Scientist: The target is a BolA/IbaG family iron-sulfur metabolism protein from the Bacteroidota/Chlorobiota group: MTQQEFYDELKALAAQKEIKVRLEAGNFEGGLCTVDHQQVILINRRHHQTRRVNVLARALHEVGLDDLYVKPALRDRIDDEVAANMSTE

The starting binder is an antibody Fv: VH: QVQLQQSGPRLVRPSQTLSLTCAISGDSISIDLDEWSWIRQSPSRGLEWLGRTYFDDEWTNDYAVSVKSRITVNPDTSRNQFTLQLNSVTPEDTALYYCARTTDDENGILIPFAYWGQGTLVTVSS VL: QSALTQPASVSGSPGQSITISCTGTSSGGVDIDLLSWYQQHPDKAPKVLLYEVSKRPSGVSSRFSGSKSGNTASLTISGLQAEDQADYHCSSKAGGFTYVFGGGTKLTVL

Here is the predicted structure of the unmutated complex.
Amino acid sequence: MTQQEFYDELKALAAQKEIKVRLEAGNFEGGLCTVDHQQVILINRRHHQTRRVNVLARALHEVGLDDLYVKPALRDRIDDEVAANMSTE
Amino acid sequence: QVQLQQSGPRLVRPSQTLSLTCAISGDSISIDLDEWSWIRQSPSRGLEWLGRTYFDDEWTNDYAVSVKSRITVNPDTSRNQFTLQLNSVTPEDTALYYCARTTDDENGILIPFAYWGQGTLVTVSS
Amino acid sequence: QSALTQPASVSGSPGQSITISCTGTSSGGVDIDLLSWYQQHPDKAPKVLLYEVSKRPSGVSSRFSGSKSGNTASLTISGLQAEDQADYHCSSKAGGFTYVFGGGTKLTVL
């Protein structure tokens, strides 16, 4: 799968959780946040596609996906990003 | 090349709904992530952003807190236009109303309010 | 009042440089890194001059430049010309996915 395909698939998962993905300009890393009492996943418009995928994968992991079917390749991408992020912190 | 043409009534009675239309030529209103805004200007308050609509898999709206309870911005893709509705107007809503388009530069960097309509002076009076 | 503060007026002579400030409050949620500037001549719509502090759209003169320091953005106009006499507005994103404008600055060219 390409990074664009991963991005599109992760957005579809967010939609199944009824969580909006919002591309916004700014100087932030992004992730899961609350705006007007609703959860949103904030993506920095300046990030390249791979970094957008990384942020979205981490945010969906925080949301929890145990109640959804997740394609094996997409599950692996989420798990790889979560593992990589924990190693760098 | 892109033009924003405004239309709508110039006099509105207090308590009524102010409705304005912004017609777009040169590009589609459905261009992903481009923002379509309403902004007004008065001598006492200067320029005041009211709200926007934009398309990212669905239409999303954001509104200024000061008008959030009274405002609606609606896209009309079939007519390539968007509208402002402002309910329950008072004389404090008297202003010059602009529509504006936010779009990206060549490098994908957002240019806020890159294009403006010519403005519509709306007077709210008995 | 506005979360962005501008001086009400500035003046300069042809050929000089002038600077217009725009200061945000941290309590207003203003992102100074996203600050934009607009020129407005009488009876005309505003026209974008700068975005993201210092970036110029195609067709805007290099006499217009921008900078920031802390919570203050600055518009500098060098080689001042009679046609630069106008109102100048700053704008940026604020909290809740909203935008705000400064009060505007009237530039007089003497």

How does it sit?

Colleague: Every structure and binding effect here is computed rather than measured. Numbering is sequential along each chain; H: and L: mark the binder's heavy and light chains, and unprefixed residues are the target's.

The Fv covers the target's strand from Val21 to Glu24 and nearby loops. H:Arg52 and L:Lys93 form salt bridges with Glu24, while acidic binder residues pair with Lys11, Lys20, Arg22, Arg45 and Arg46. Several hydrophobic side chains pack among these charges. This design is our first baseline.

Scientist: L:Leu34 in CDR-L1 rests against Ala25 and Gly26. If I introduce L:Leu34 to Gly, does binding go down?

Colleague: Yes, predicted binding drops sharply, and no reliable pose emerges. Glycine probably gives up packing against that target loop and may loosen CDR-L1.

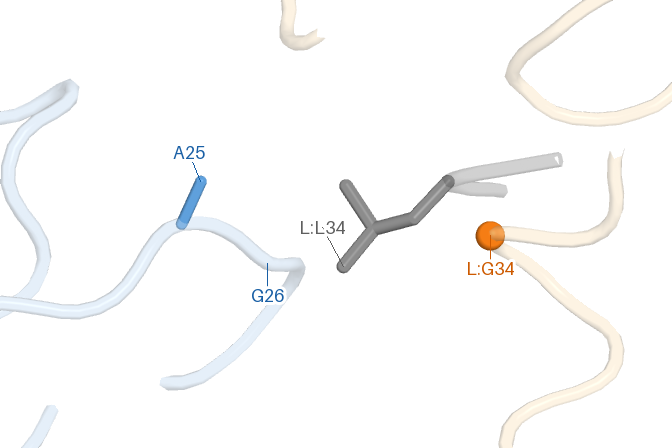
L:Leu34 to Gly beside Ala25 and Gly26, with the old side chain gray, the new one orange and target residues blue. Throughout, dashed lines are the polar contacts of just the one model drawn; a bond that most other predictions lack is treated as absent in the text.

Scientist: H:Tyr54 in CDR-H2 hydrogen-bonds to Arg22, and L:Lys93 in CDR-L3 pairs with Glu24. Does binding rise after H:Tyr54 to Phe with L:Lys93 to Gln?

Colleague: No, it is predicted to fall steeply, leaving the pose uncertain. A hydroxyl and a positive charge disappear together, so either loss could be responsible.

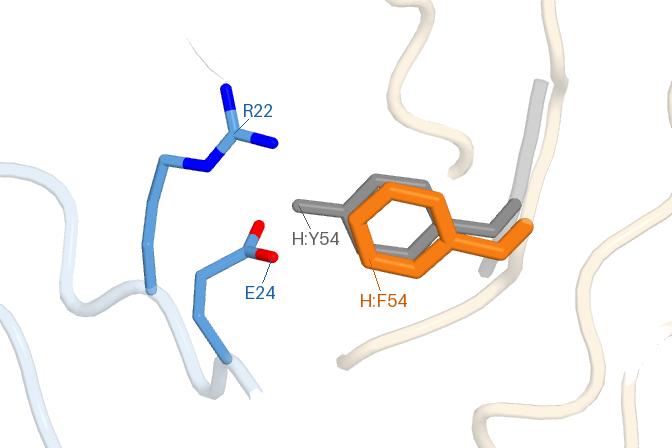
H:Tyr54 to Phe near the target's Arg22 and Glu24.

Scientist: Take that Glu24 partner alone. L:Lys93 to Asn: keep or toss?

Colleague: Toss; modelled binding worsens. There is no dependable pose, but short, neutral asparagine presumably cannot replace the salt bridge.

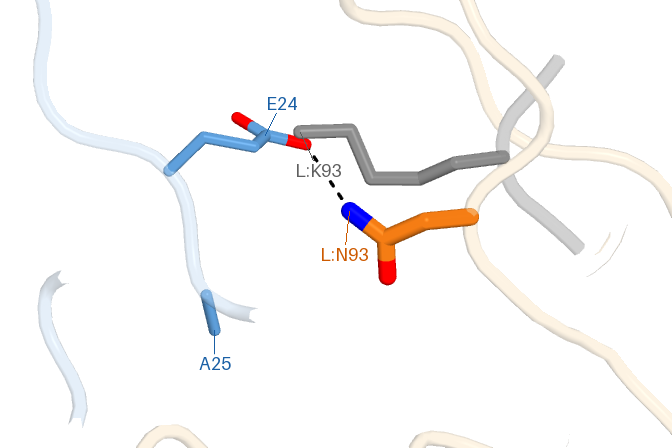
L:Lys93 to Asn near the target's Glu24 and Ala25.

Scientist: L:Phe97 in CDR-L3 lies against Arg22, Glu24, Val35 and Leu42. Characterise the outcome of L:Phe97 to Asp.

Colleague: Severely impaired binding is predicted, with no settled pose. The edit likely uncovers the hydrophobic Val35 and Leu42 while bringing a repelling charge near Glu24.

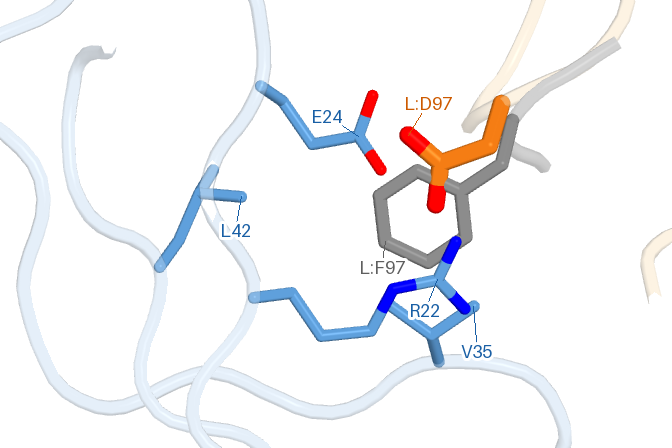
L:Phe97 to Asp, laid onto the baseline pose beside Arg22, Glu24, Val35 and Leu42.

Scientist: Both of those aromatic residues touch Arg22. How does H:Tyr54 to Asp with L:Phe97 to His stack up against the baseline?

Colleague: Far behind it in predicted binding, and the new contacts are unclear. Histidine's smaller, more polar ring may suit the hydrophobic patch poorly, though this round cannot separate the edits.

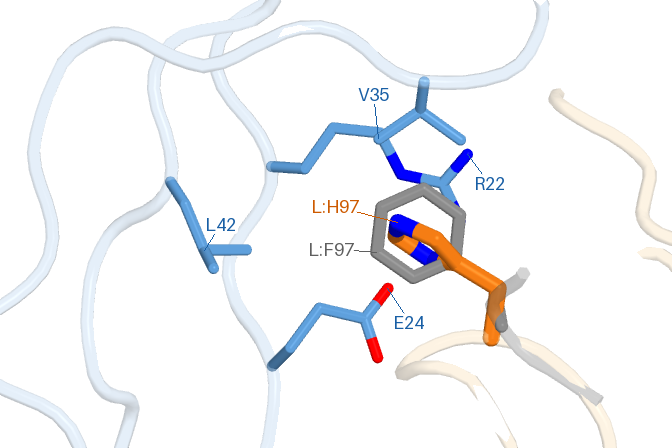
L:Phe97 to His, laid onto the baseline pose beside Arg22, Glu24, Val35 and Leu42.

Scientist: H:Leu33 in CDR-H1 leans on Leu23 and Arg45, while L:Asp31 in CDR-L1 grazes Gly26 and Asn27. Does the Fv bind better with H:Leu33 to Asp and L:Asp31 to Asn?

Colleague: No, it is expected to bind far worse, and it cannot be placed reliably. Lost packing, a lost charge in CDR-L1, or both could be the cause.

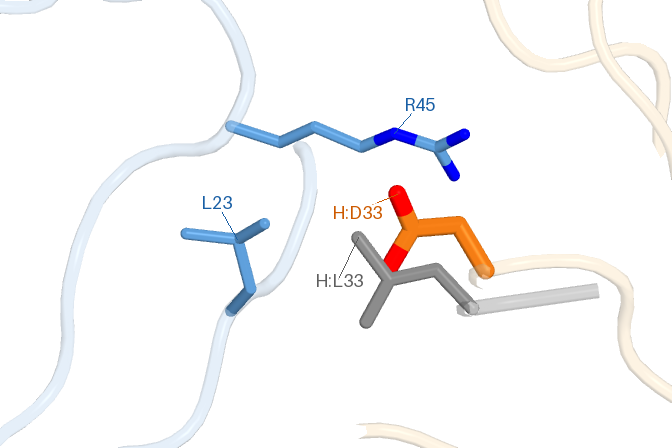
H:Leu33 to Asp near the target's Leu23 and Arg45.

Scientist: H:Thr60 in CDR-H2 packs against Lys20 and hydrogen-bonds to it. If I introduce H:Thr60 to Gln, plus L:Lys93 to Met opposite Glu24, does binding go down?

Colleague: Yes, computed binding drops, without a trustworthy pose. Methionine has much of lysine's length but no charge, which fits a need for the salt bridge, although H:Gln60 may contribute.

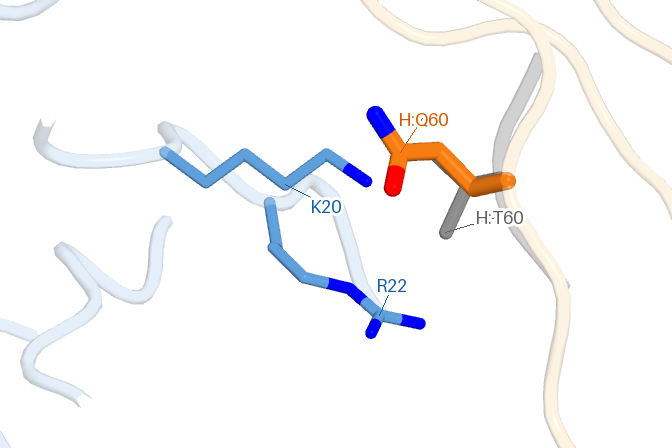
H:Thr60 to Gln, laid onto the baseline pose beside Lys20 and Arg22.

Scientist: H:Glu58 in CDR-H2 pairs with Lys20. Determine whether binding rises after H:Glu58 to Asp, together with H:Leu33 to Asp beside Leu23 and Arg45.

Colleague: No, predicted binding stays about flat, so the baseline stands. H:Asp33 only brushes those neighbours, and H:Asp58 loses Lys20. Other changes may compensate: H:Thr60 meets Arg22, L:Asp31 hydrogen-bonds to the Asn27 backbone, and L:Lys55 no longer sits near the like-charged Arg46.

Since H:Asp33 is tolerated here, its earlier setback may reflect L:Asp31 to Asn or that particular combination.

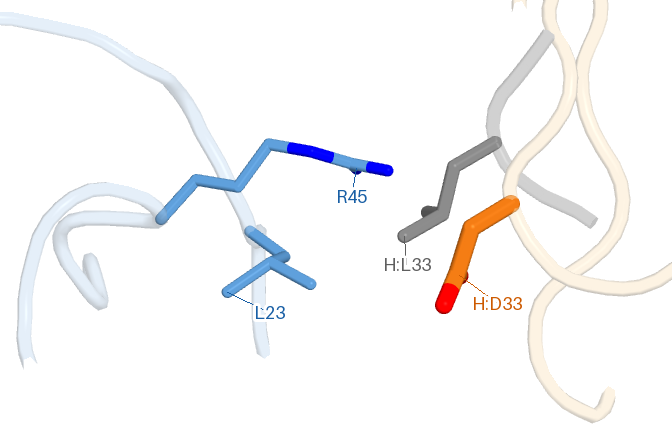
H:Leu33 to Asp with the target's Leu23 and Arg45.

Scientist: Next, H:Leu33 to Gly at that same contact, with H:Tyr54 to Arg at the hydrogen bond to Arg22. Keep or toss?

Colleague: Toss; modelled binding worsens greatly, and the pose is unresolved. The new arginine may repel Arg22 while glycine removes packing, but neither effect is isolated.

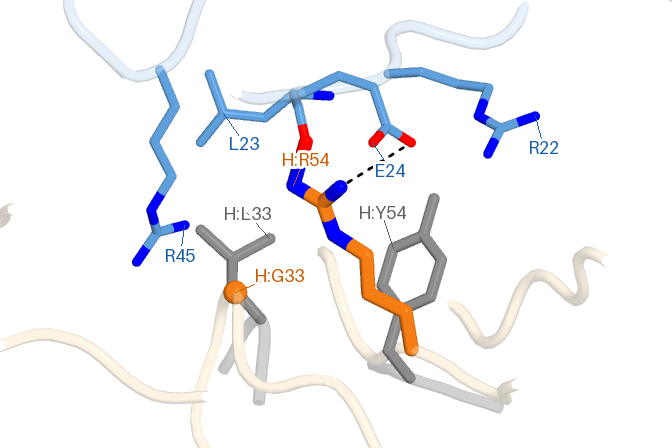
H:Tyr54 to Arg and H:Leu33 to Gly near Arg22, Leu23, Glu24 and Arg45.

Scientist: H:Leu110 in CDR-H3 nestles against Ala25 and Arg45. Characterise the outcome of H:Leu110 to Lys.

Colleague: Heavily impaired binding in the prediction, with no clear placement. Lysine probably trades nonpolar packing for a positive charge uncomfortably close to Arg45.

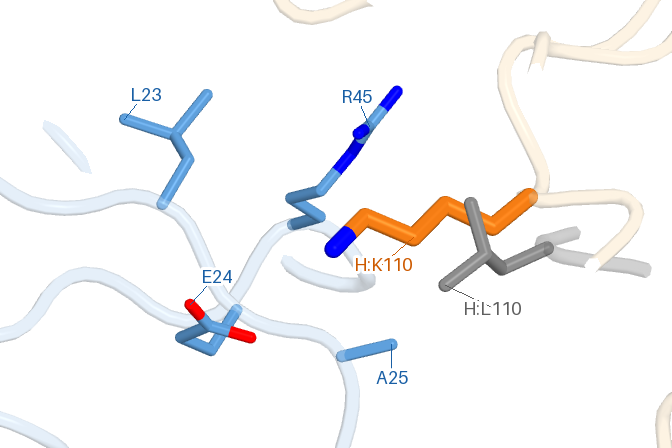
H:Leu110 to Lys near Leu23, Glu24, Ala25 and Arg45.

Scientist: H:Asp56 in CDR-H2 forms a salt bridge with Lys11. How does H:Asp56 to His compare with the baseline?

Colleague: Ahead of it in predicted binding, so this becomes the baseline. Histidine hydrogen-bonds to Tyr7 and packs against Leu23. Elsewhere, H:Thr60 loses its hydrogen bond to Lys20, L:Leu34 leaves Ala25, and L:Lys55 is no longer close to Arg46.

A ring offering both packing and hydrogen bonding may be worth more than this salt bridge, especially as H:Asp57 already pairs with Lys11.

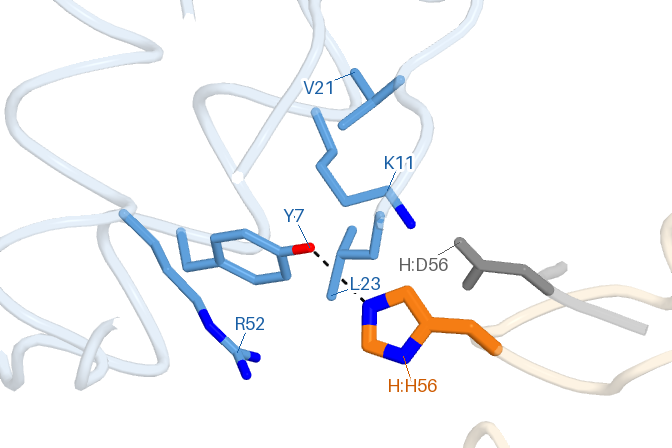
H:Asp56 to His near the target's Tyr7, Lys11, Val21 and Leu23.

Scientist: So H:His56 touches Tyr7 and Leu23, and L:Leu34 still touches Gly26. Is binding better with H:His56 to Gly and L:Leu34 to Asn?

Colleague: No, it is predicted to be worse. H:Gly56 scarcely reaches Leu23, and L:Asn34 makes no lasting contact. Hydrogen bonds appear from H:Asp57 to Tyr7 and from L:Lys93 to the Ala25 backbone, but apparently they cannot repay the lost packing.

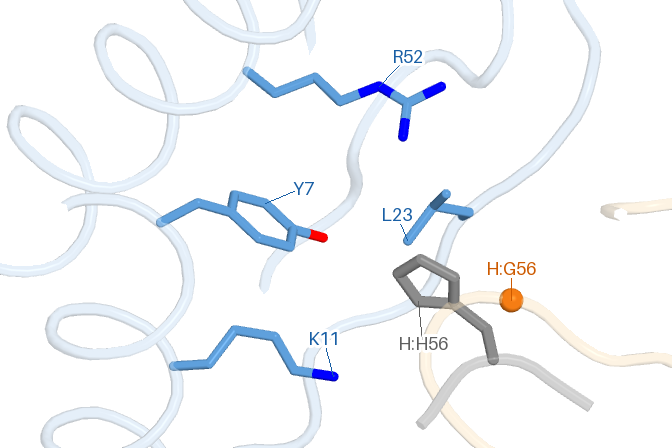
H:His56 to Gly near the target's Tyr7, Lys11 and Leu23.

Scientist: If I introduce L:Leu34 to Thr at the Gly26 contact and L:Lys93 to Tyr at the Glu24 salt bridge, does binding go down?

Colleague: Yes, computed binding drops a long way, with no convincing pose. Reduced packing and the missing charge are both plausible causes, consistent with earlier rounds.

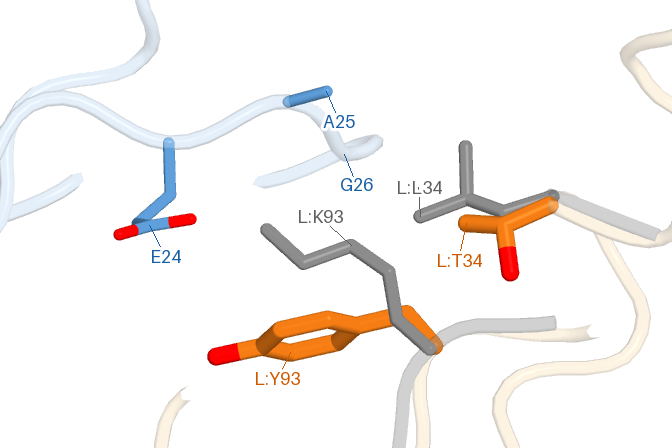
L:Leu34 to Thr and L:Lys93 to Tyr, laid onto the baseline pose beside Glu24, Ala25 and Gly26.

Scientist: In CDR-L3, L:Gly96 just skims Val35, and L:Thr98 has no stable target contact. Does binding rise after L:Gly96 to Ile with L:Thr98 to Gly?

Colleague: Yes, predicted binding rises, and both edits join the baseline. L:Ile96 packs against Glu24, Phe28 and Leu42, while L:Gly98 stays unengaged. H:His56 switches its hydrogen bond from Tyr7 to Lys11, H:Glu58 and H:Thr60 gain contacts with Lys20, and H:Leu33 lets go of Arg45.

Fuller coverage of the hydrophobic patch is a likely reason, though the new glycine may help the loop adjust.

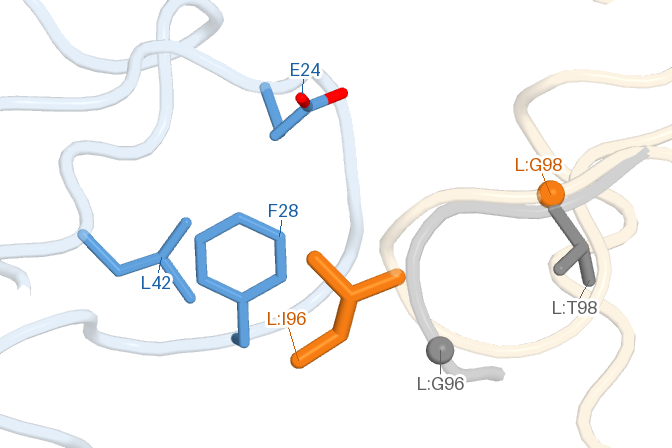
L:Gly96 to Ile and L:Thr98 to Gly near Glu24, Phe28 and Leu42, with the old binder laid onto the new pose.

Scientist: H:Tyr54 still hydrogen-bonds to Arg22, and H:Gly108 in CDR-H3 lightly touches Arg45. H:Tyr54 to Gln with H:Gly108 to Glu: keep or toss?

Colleague: Keep both; modelled binding improves. H:Glu108 makes a backbone hydrogen bond to Arg45. H:Gln54 only grazes Arg22 and Glu24, and H:Thr60 again loses its hydrogen bond to Lys20.

An acid may suit the basic surroundings of Arg45, but the contacts explain the gain only partly, and neither edit can take sole credit. Tyrosine, at least in this pairing, appears dispensable.

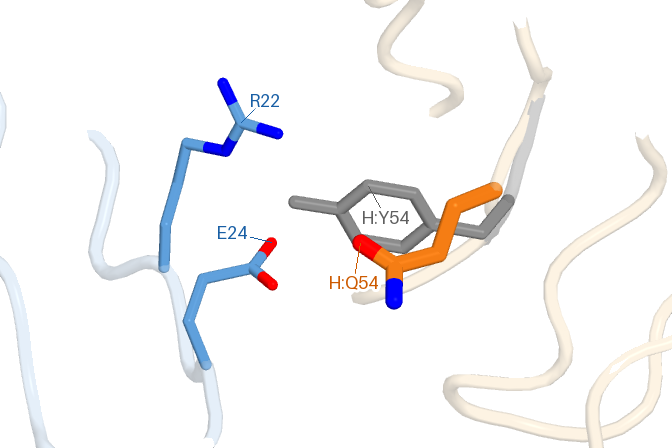
H:Tyr54 to Gln near the target's Arg22 and Glu24.

Scientist: Which design ranks highest overall?

Colleague: The one carrying H:Tyr54 to Gln, H:Asp56 to His, H:Gly108 to Glu, L:Gly96 to Ile and L:Thr98 to Gly. It has a confidently modelled interface and is predicted to bind far better than the start.

Its sequence is: VH: QVQLQQSGPRLVRPSQTLSLTCAISGDSISIDLDEWSWIRQSPSRGLEWLGRTQFHDEWTNDYAVSVKSRITVNPDTSRNQFTLQLNSVTPEDTALYYCARTTDDENEILIPFAYWGQGTLVTVSS VL: QSALTQPASVSGSPGQSITISCTGTSSGGVDIDLLSWYQQHPDKAPKVLLYEVSKRPSGVSSRFSGSKSGNTASLTISGLQAEDQADYHCSSKAGIFGYVFGGGTKLTVL

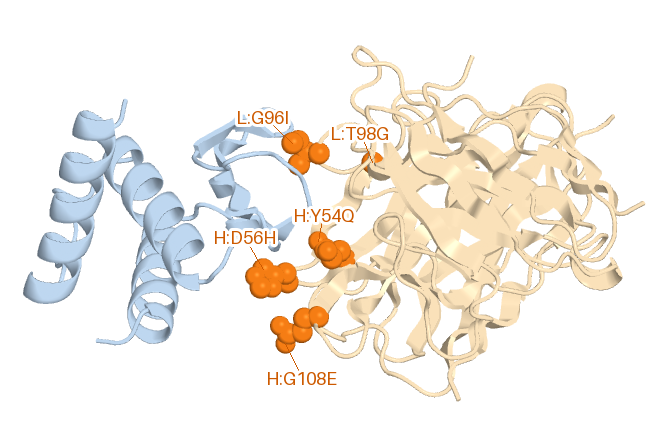
The whole final complex, with the target pale blue, the binder pale orange and side chains that differ from the start as orange spheres.

Scientist: What does this target want from a binder?

Colleague: The predictions favor bulky hydrophobic side chains, L:Ile96 and L:Phe97, over Phe28, Val35 and Leu42. They also favor L:Leu34 beside the Ala25 loop, and H:His56 as a ring that packs against Leu23 while hydrogen-bonding nearby.

Around that packing, they favor matched charges. L:Lys93 and H:Arg52 face Glu24, and every variant replacing that lysine ranks lower. Acids meet the basic residues: H:Asp57 at Lys11, H:Asp62 at Arg22, H:Asp104 at Arg45 and L:Glu52 at Arg46. H:Gln54 and H:Glu108 are favored as a pair, while H:Leu33 and H:Glu58 allow some latitude.

The predictions argue against putting an acid in place of L:Phe97, putting a positive charge in place of H:Leu110, shrinking L:Leu34 or neutralising L:Lys93.